# A helical minibinder against a streptococcal TetR/AcrR family regulator

An arginine stood out at the binding site on the target, a TetR/AcrR family transcriptional regulator from Streptococcus. It offered positive charge and hydrogen-bond donors beside a patch of hydrophobic side chains, and the starting 64-residue minibinder faced this surface with two helices. All structures and binding effects described here were computed, and none was checked by experiment.

Target sequence: CIFRISTGKKIENITVSELCKKANLSRQAFYNHFDTKEDFVKQTIIIVLDKITTILNQDSSLDNINVIEEMLCFLYQNKRMIQPIAKNFPNIKIIIKKYITEVVENSEISNLKNRLEKFYKLPYDYALDIFSVTIEVIIFNWINNDFKESPKEVAQFIVSAVDIQNASFFELLLAQDFIQHLKESCKIF

Starting binder sequence: MTAEEYANEVGGTTHDILLNENTPKDDVDDALDLFKEFLVAFDNDDKEEMDIILKKLIEIEDRN

## Leucine 18 to valine

Mutating binder leucine 18 to valine was predicted to be strongly deleterious. In the first helix, Leu18 had rested against target Lys37 and Phe40, whereas the variant could not be placed reliably. The shorter valine may have lacked the reach needed in this starting interface, and Leu18 stayed.

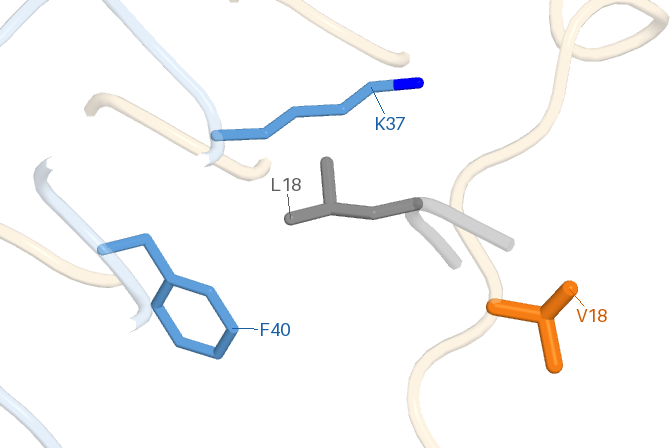
Leucine 18 to valine beside target Lys37 and Phe40, with the old side chain gray, the new one orange and target residues blue. The close-ups each come from a single predicted structure, whose polar contacts are dashed; the text follows the consensus of the predictions, so the two can differ.

## Glycine 11 to serine

The mutation of glycine 11 to serine was predicted to be deleterious. Gly11, also in the first helix, had only grazed target Phe40 and Met81, and serine left the binding geometry uncertain. There may have been little room for a side chain, so close to the target. The starting design remained the running best.

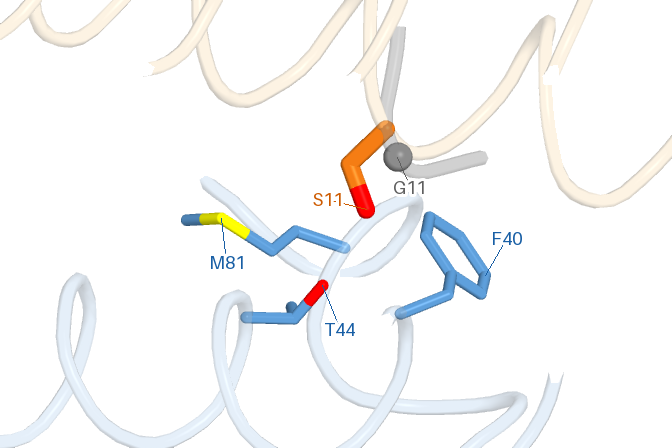
Glycine 11 to serine, with target Phe40, Thr44 and Met81.

## Glycine 11 to phenylalanine

Changing glycine 11 to phenylalanine was likewise predicted to be deleterious. An aromatic ring could in principle complement target Phe40 and Met81, yet no dependable complex emerged. Since both a small polar group and a large hydrophobic one fared poorly, limited space seemed a likelier explanation than polarity. Glycine was retained.

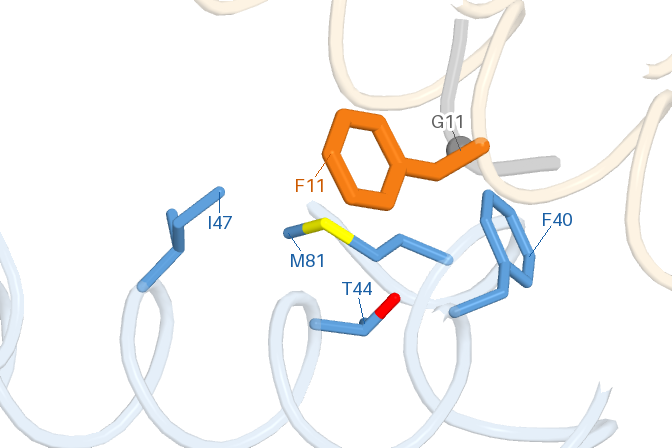
Glycine 11 to phenylalanine, with target Phe40, Thr44, Ile47 and Met81.

## Glutamate 4 to aspartate

Shortening glutamate 4 to aspartate was predicted to be beneficial. Near the start of the binder's first helix, either acid formed a salt bridge with target Lys51, so the contacts did not explain the gain. This variant became the running best.

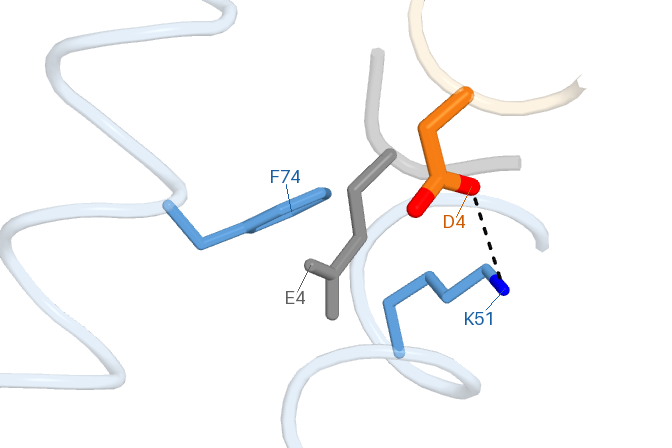
Glutamate 4 to aspartate, with target Lys51 and Phe74.

## Aspartate 4 to glutamate, asparagine 8 to glutamine and leucine 39 to lysine

Together, aspartate 4 to glutamate, asparagine 8 to glutamine and leucine 39 to lysine were predicted to be strongly deleterious. Binder Asp4 had paired with target Lys51, and Asn8 had hydrogen-bonded to the target backbone at Arg80 and Met81. From the second helix, Leu39 had touched target Gln43. The variant had no well-defined placement and was dropped. It reversed the earlier gain, lengthened an amide and added a charge, but these effects could not be separated.

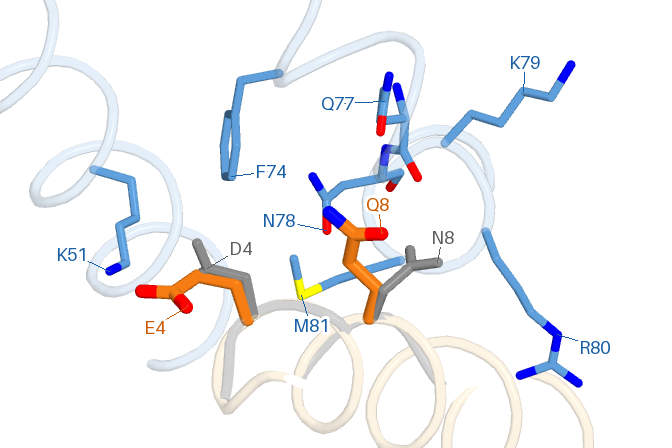
Asparagine 8 to glutamine and aspartate 4 to glutamate, with target residues including Lys51, Asn78, Arg80 and Met81.

## Leucine 18 to valine, alongside Asp4

With Asp4 present, leucine 18 to valine was again predicted to be strongly deleterious. Leucine's packing against target Lys37 and Phe40 gave way to an unresolved interface. The distant aspartate apparently did not compensate, and the running best stood.

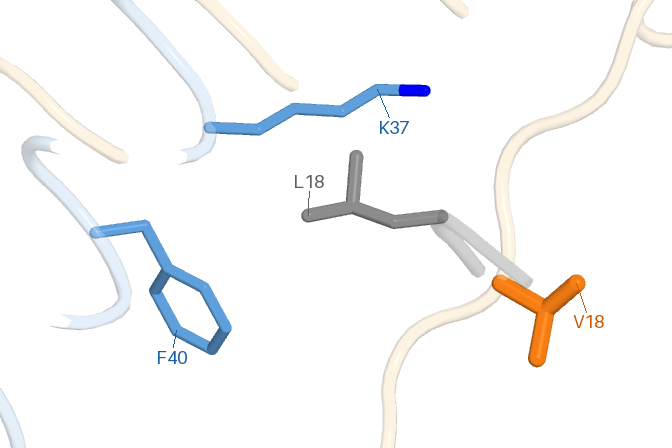
Leucine 18 to valine, overlaid on the earlier complex beside target Lys37 and Phe40.

## Threonine 13 to glutamine

A deleterious effect was predicted for threonine 13 to glutamine. Both first-helix residues hydrogen-bonded to target Arg80, leaving no evident cause in the contacts. Ordering a longer, more flexible side chain for the same bond may have cost more. Thr13 was kept.

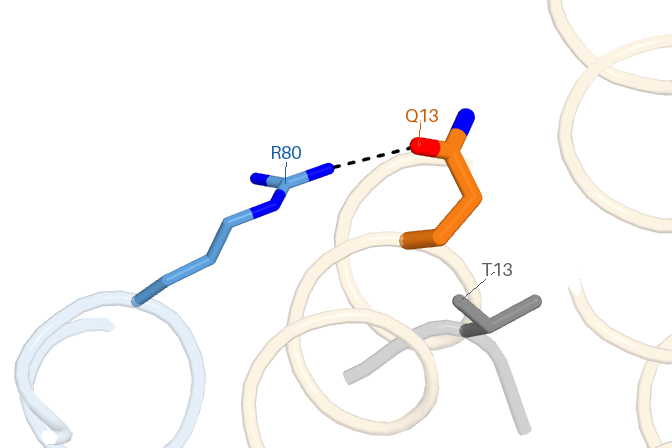
Threonine 13 to glutamine, with target Arg80.

## Asparagine 8 to threonine, histidine 15 to phenylalanine and leucine 39 to valine

The variant combining asparagine 8 to threonine, histidine 15 to phenylalanine and leucine 39 to valine was predicted to be strongly deleterious. Binder His15, in the first helix, had lain against target Phe40, Pro84 and Ile85. Phenylalanine matched that patch's hydrophobic character, but the variant found no convincing arrangement and was set aside. The larger ring may have fitted poorly, or the branched Thr8 and Val39 may have missed the target backbone and target Gln43, respectively.

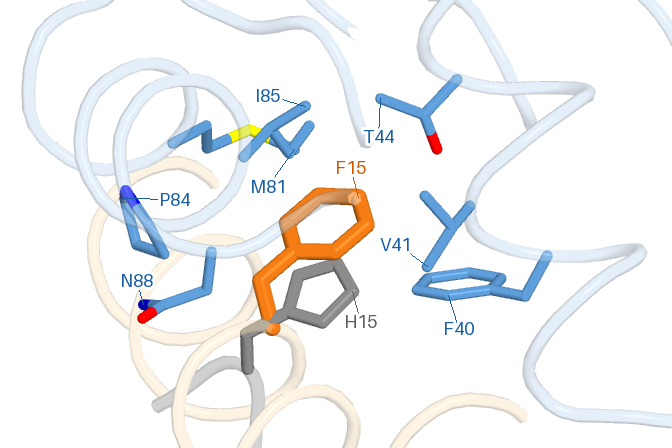
Histidine 15 to phenylalanine, with target residues including Phe40, Met81, Pro84 and Ile85.

## Leucine 32 to proline, phenylalanine 35 to lysine and aspartate 43 to valine

Mutating leucine 32 to proline, phenylalanine 35 to lysine and aspartate 43 to valine was predicted to be highly deleterious. In the binder's second helix, Leu32 had contacted target Thr36 and Phe35 had met target Phe40, while Asp43 had no consistent partner in the running best. The variant could not be positioned with confidence and was discarded. Proline may have disrupted the helix, and lysine may have brought charge into an aromatic contact, although neither was tested alone.

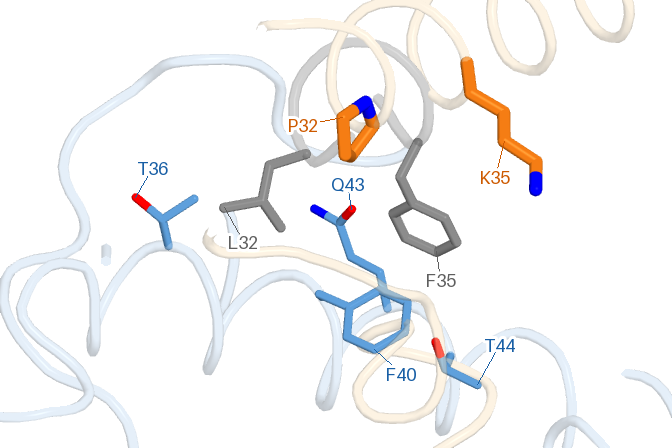
Phenylalanine 35 to lysine and leucine 32 to proline, with target Thr36, Phe40, Gln43 and Thr44.

## Asparagine 8 to glutamine, histidine 15 to leucine and leucine 39 to methionine

The variant combining asparagine 8 to glutamine, histidine 15 to leucine and leucine 39 to methionine was predicted to be strongly beneficial. Binder Gln8 hydrogen-bonded to target Asn78 in place of the former backbone bonds. Leu15 kept histidine's target partners, Phe40, Pro84 and Ile85, and added Met81, plausibly because an aliphatic side chain suited this nonpolar patch. Met39 exchanged target Gln43 for Tyr31 and Phe34, aromatic residues against which a flexible thioether can fit well.

The binder also shifted. Its Glu9 gained packing against target Arg80, its Gly12 backbone hydrogen-bonded to that arginine, and its Asp16 reached target Pro84. Meanwhile, Asp4 lost its salt bridge to target Lys51, and Phe42 left target Ile47. No single mutation could take the credit, and all three entered the running best.

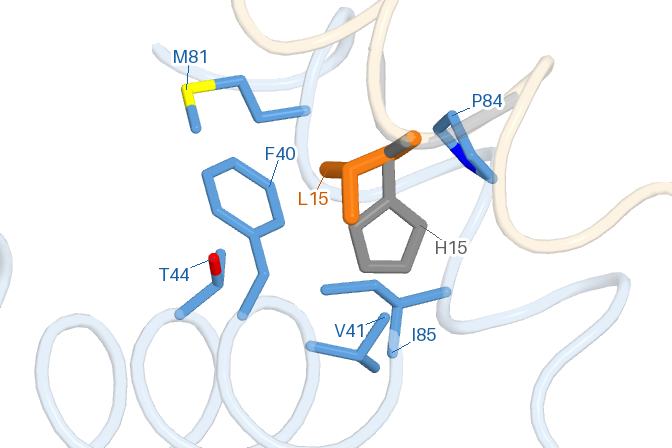
Histidine 15 to leucine, with target Phe40, Val41, Thr44, Met81, Pro84 and Ile85.

## Leucine 18 to valine, alongside Gln8, Leu15 and Met39

In this background, leucine 18 to valine was predicted to be beneficial. Binder Val18 kept the contact with target Lys37 and gave up the one with Phe40, which by itself did not explain an improvement. The shifted interface may have depended less on leucine's reach, allowing a mutation that had twice been costly. Val18 was carried forward.

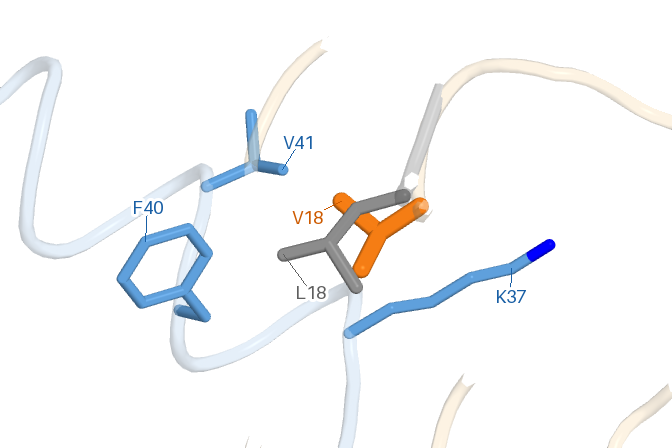
Leucine 18 to valine, with target Lys37, Phe40 and Val41.

## Glycine 12 to serine

A strongly deleterious effect was predicted for glycine 12 to serine. Binder Ser12 touched target Arg80 but lacked glycine's backbone hydrogen bond to it. The binder moved, losing packing from Gln8 and Glu9 around that arginine and picking up contacts with target Val16 and Ser17. The added side chain probably obstructed the first helix's close approach, and Gly12 stayed.

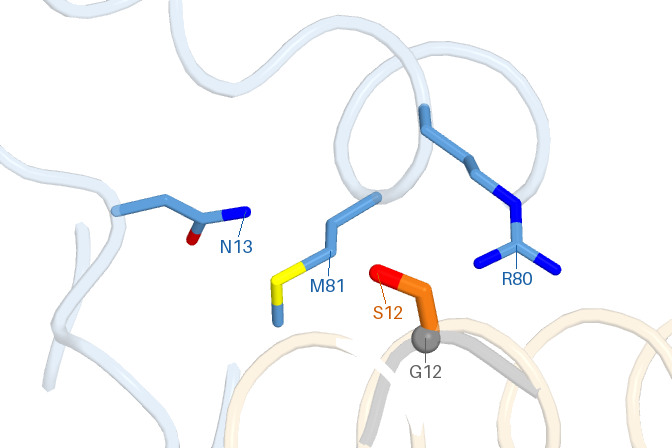
Glycine 12 to serine, with target Asn13, Arg80 and Met81.

## Glutamate 9 to asparagine

Changing glutamate 9 to asparagine was predicted to be roughly neutral. Binder Glu9 had lain against target Arg80 and formed a salt bridge with it, whereas Asn9 only brushed it. That bridge may have been dispensable because binder Asp16 also paired with the arginine. The running best kept Glu9.

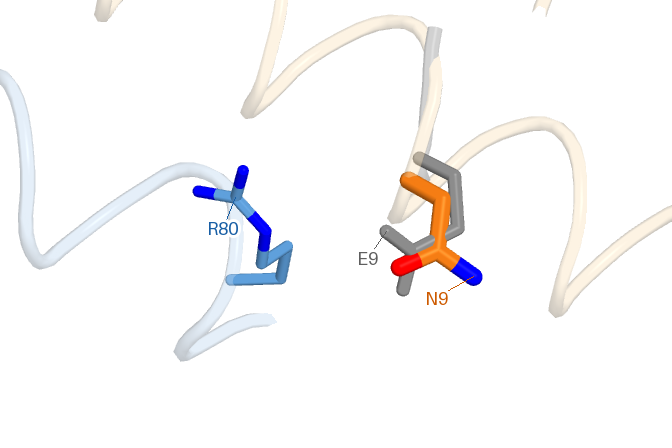
Glutamate 9 to asparagine, with target Arg80.

## Phenylalanine 42 to asparagine

For phenylalanine 42 to asparagine, the predicted effect was essentially neutral. Phe42, in the binder's second helix, by then made only glancing contact with target Ser26, and Asn42 had no lasting partner. There was apparently little to lose, and the running best was unchanged.

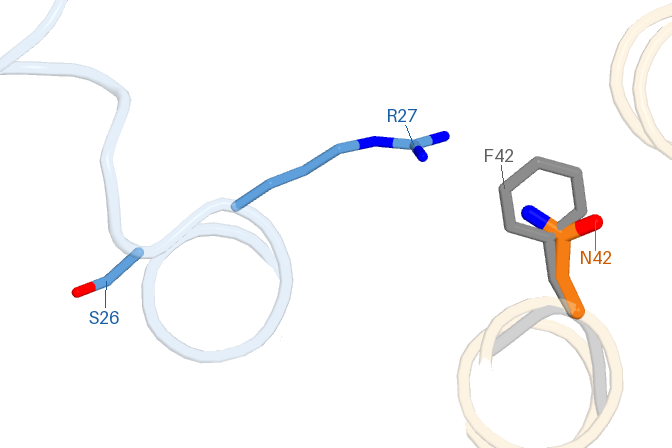
Phenylalanine 42 to asparagine, with target Ser26 and Arg27.

## Leucine 15 to isoleucine

The mutation of leucine 15 to isoleucine was predicted to be strongly deleterious. Binder Leu15 had nestled among target Phe40, Met81, Pro84 and Ile85, but its isomer yielded no reliable complex. With size and hydrophobicity nearly unchanged, shape was the likely cause: isoleucine branches closer to the backbone and is less favorable in helices. Leu15 remained.

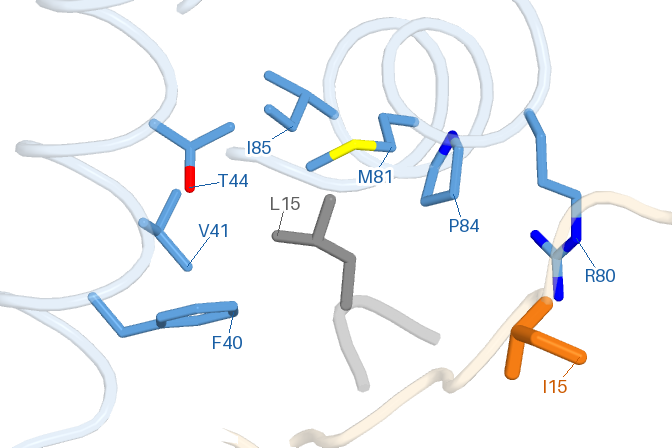
Leucine 15 to isoleucine, with target residues including Phe40, Met81, Pro84 and Ile85.

## The resulting design and the target's preferences

The best design overall carried glutamate 4 to aspartate, asparagine 8 to glutamine, histidine 15 to leucine, leucine 18 to valine and leucine 39 to methionine. Together these were predicted to be strongly beneficial relative to the start, with a confidently modeled interface.

Final binder sequence: MTADEYAQEVGGTTLDIVLNENTPKDDVDDALDLFKEFMVAFDNDDKEEMDIILKKLIEIEDRN

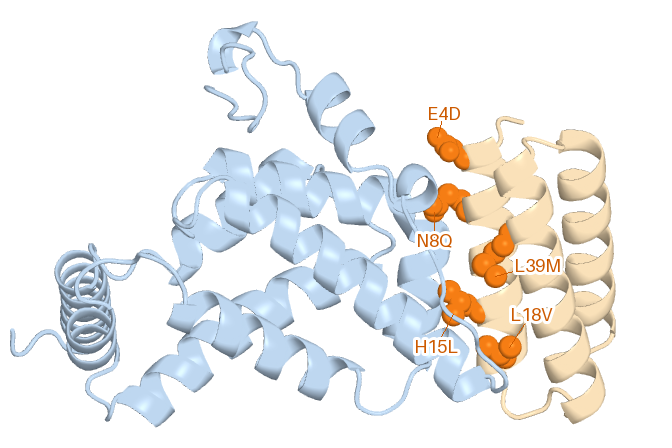
The final complex, with the target pale blue, the binder pale orange and side chains that differ from the start as orange spheres.

The predictions favored a first helix that surrounded target Arg80 with polar partners: the backbone of Gly12, the small hydrogen-bonding Thr13 and the acidic Asp16, with the Gln8 amide reaching target Asn78. Beside them, binder Leu15 and Leu19 covered the hydrophobic patch around target Pro84 and Ile85. On the second helix, nonpolar Leu32, Phe35 and Met39 shared the aromatic surface of target Tyr31, Phe34 and Phe40. The roles of Asp16 and Leu19 rested on modeled contacts alone, while positions 9 and 42 each tolerated asparagine.

The predictions disfavored added side chains at binder positions 11 and 12, glutamine at 13, isoleucine at 15, and a combination that put proline and lysine into the second helix's nonpolar face. At position 18 they favored leucine before the interface shifted and valine afterward, so the preferred size there depended on the rest of the binder.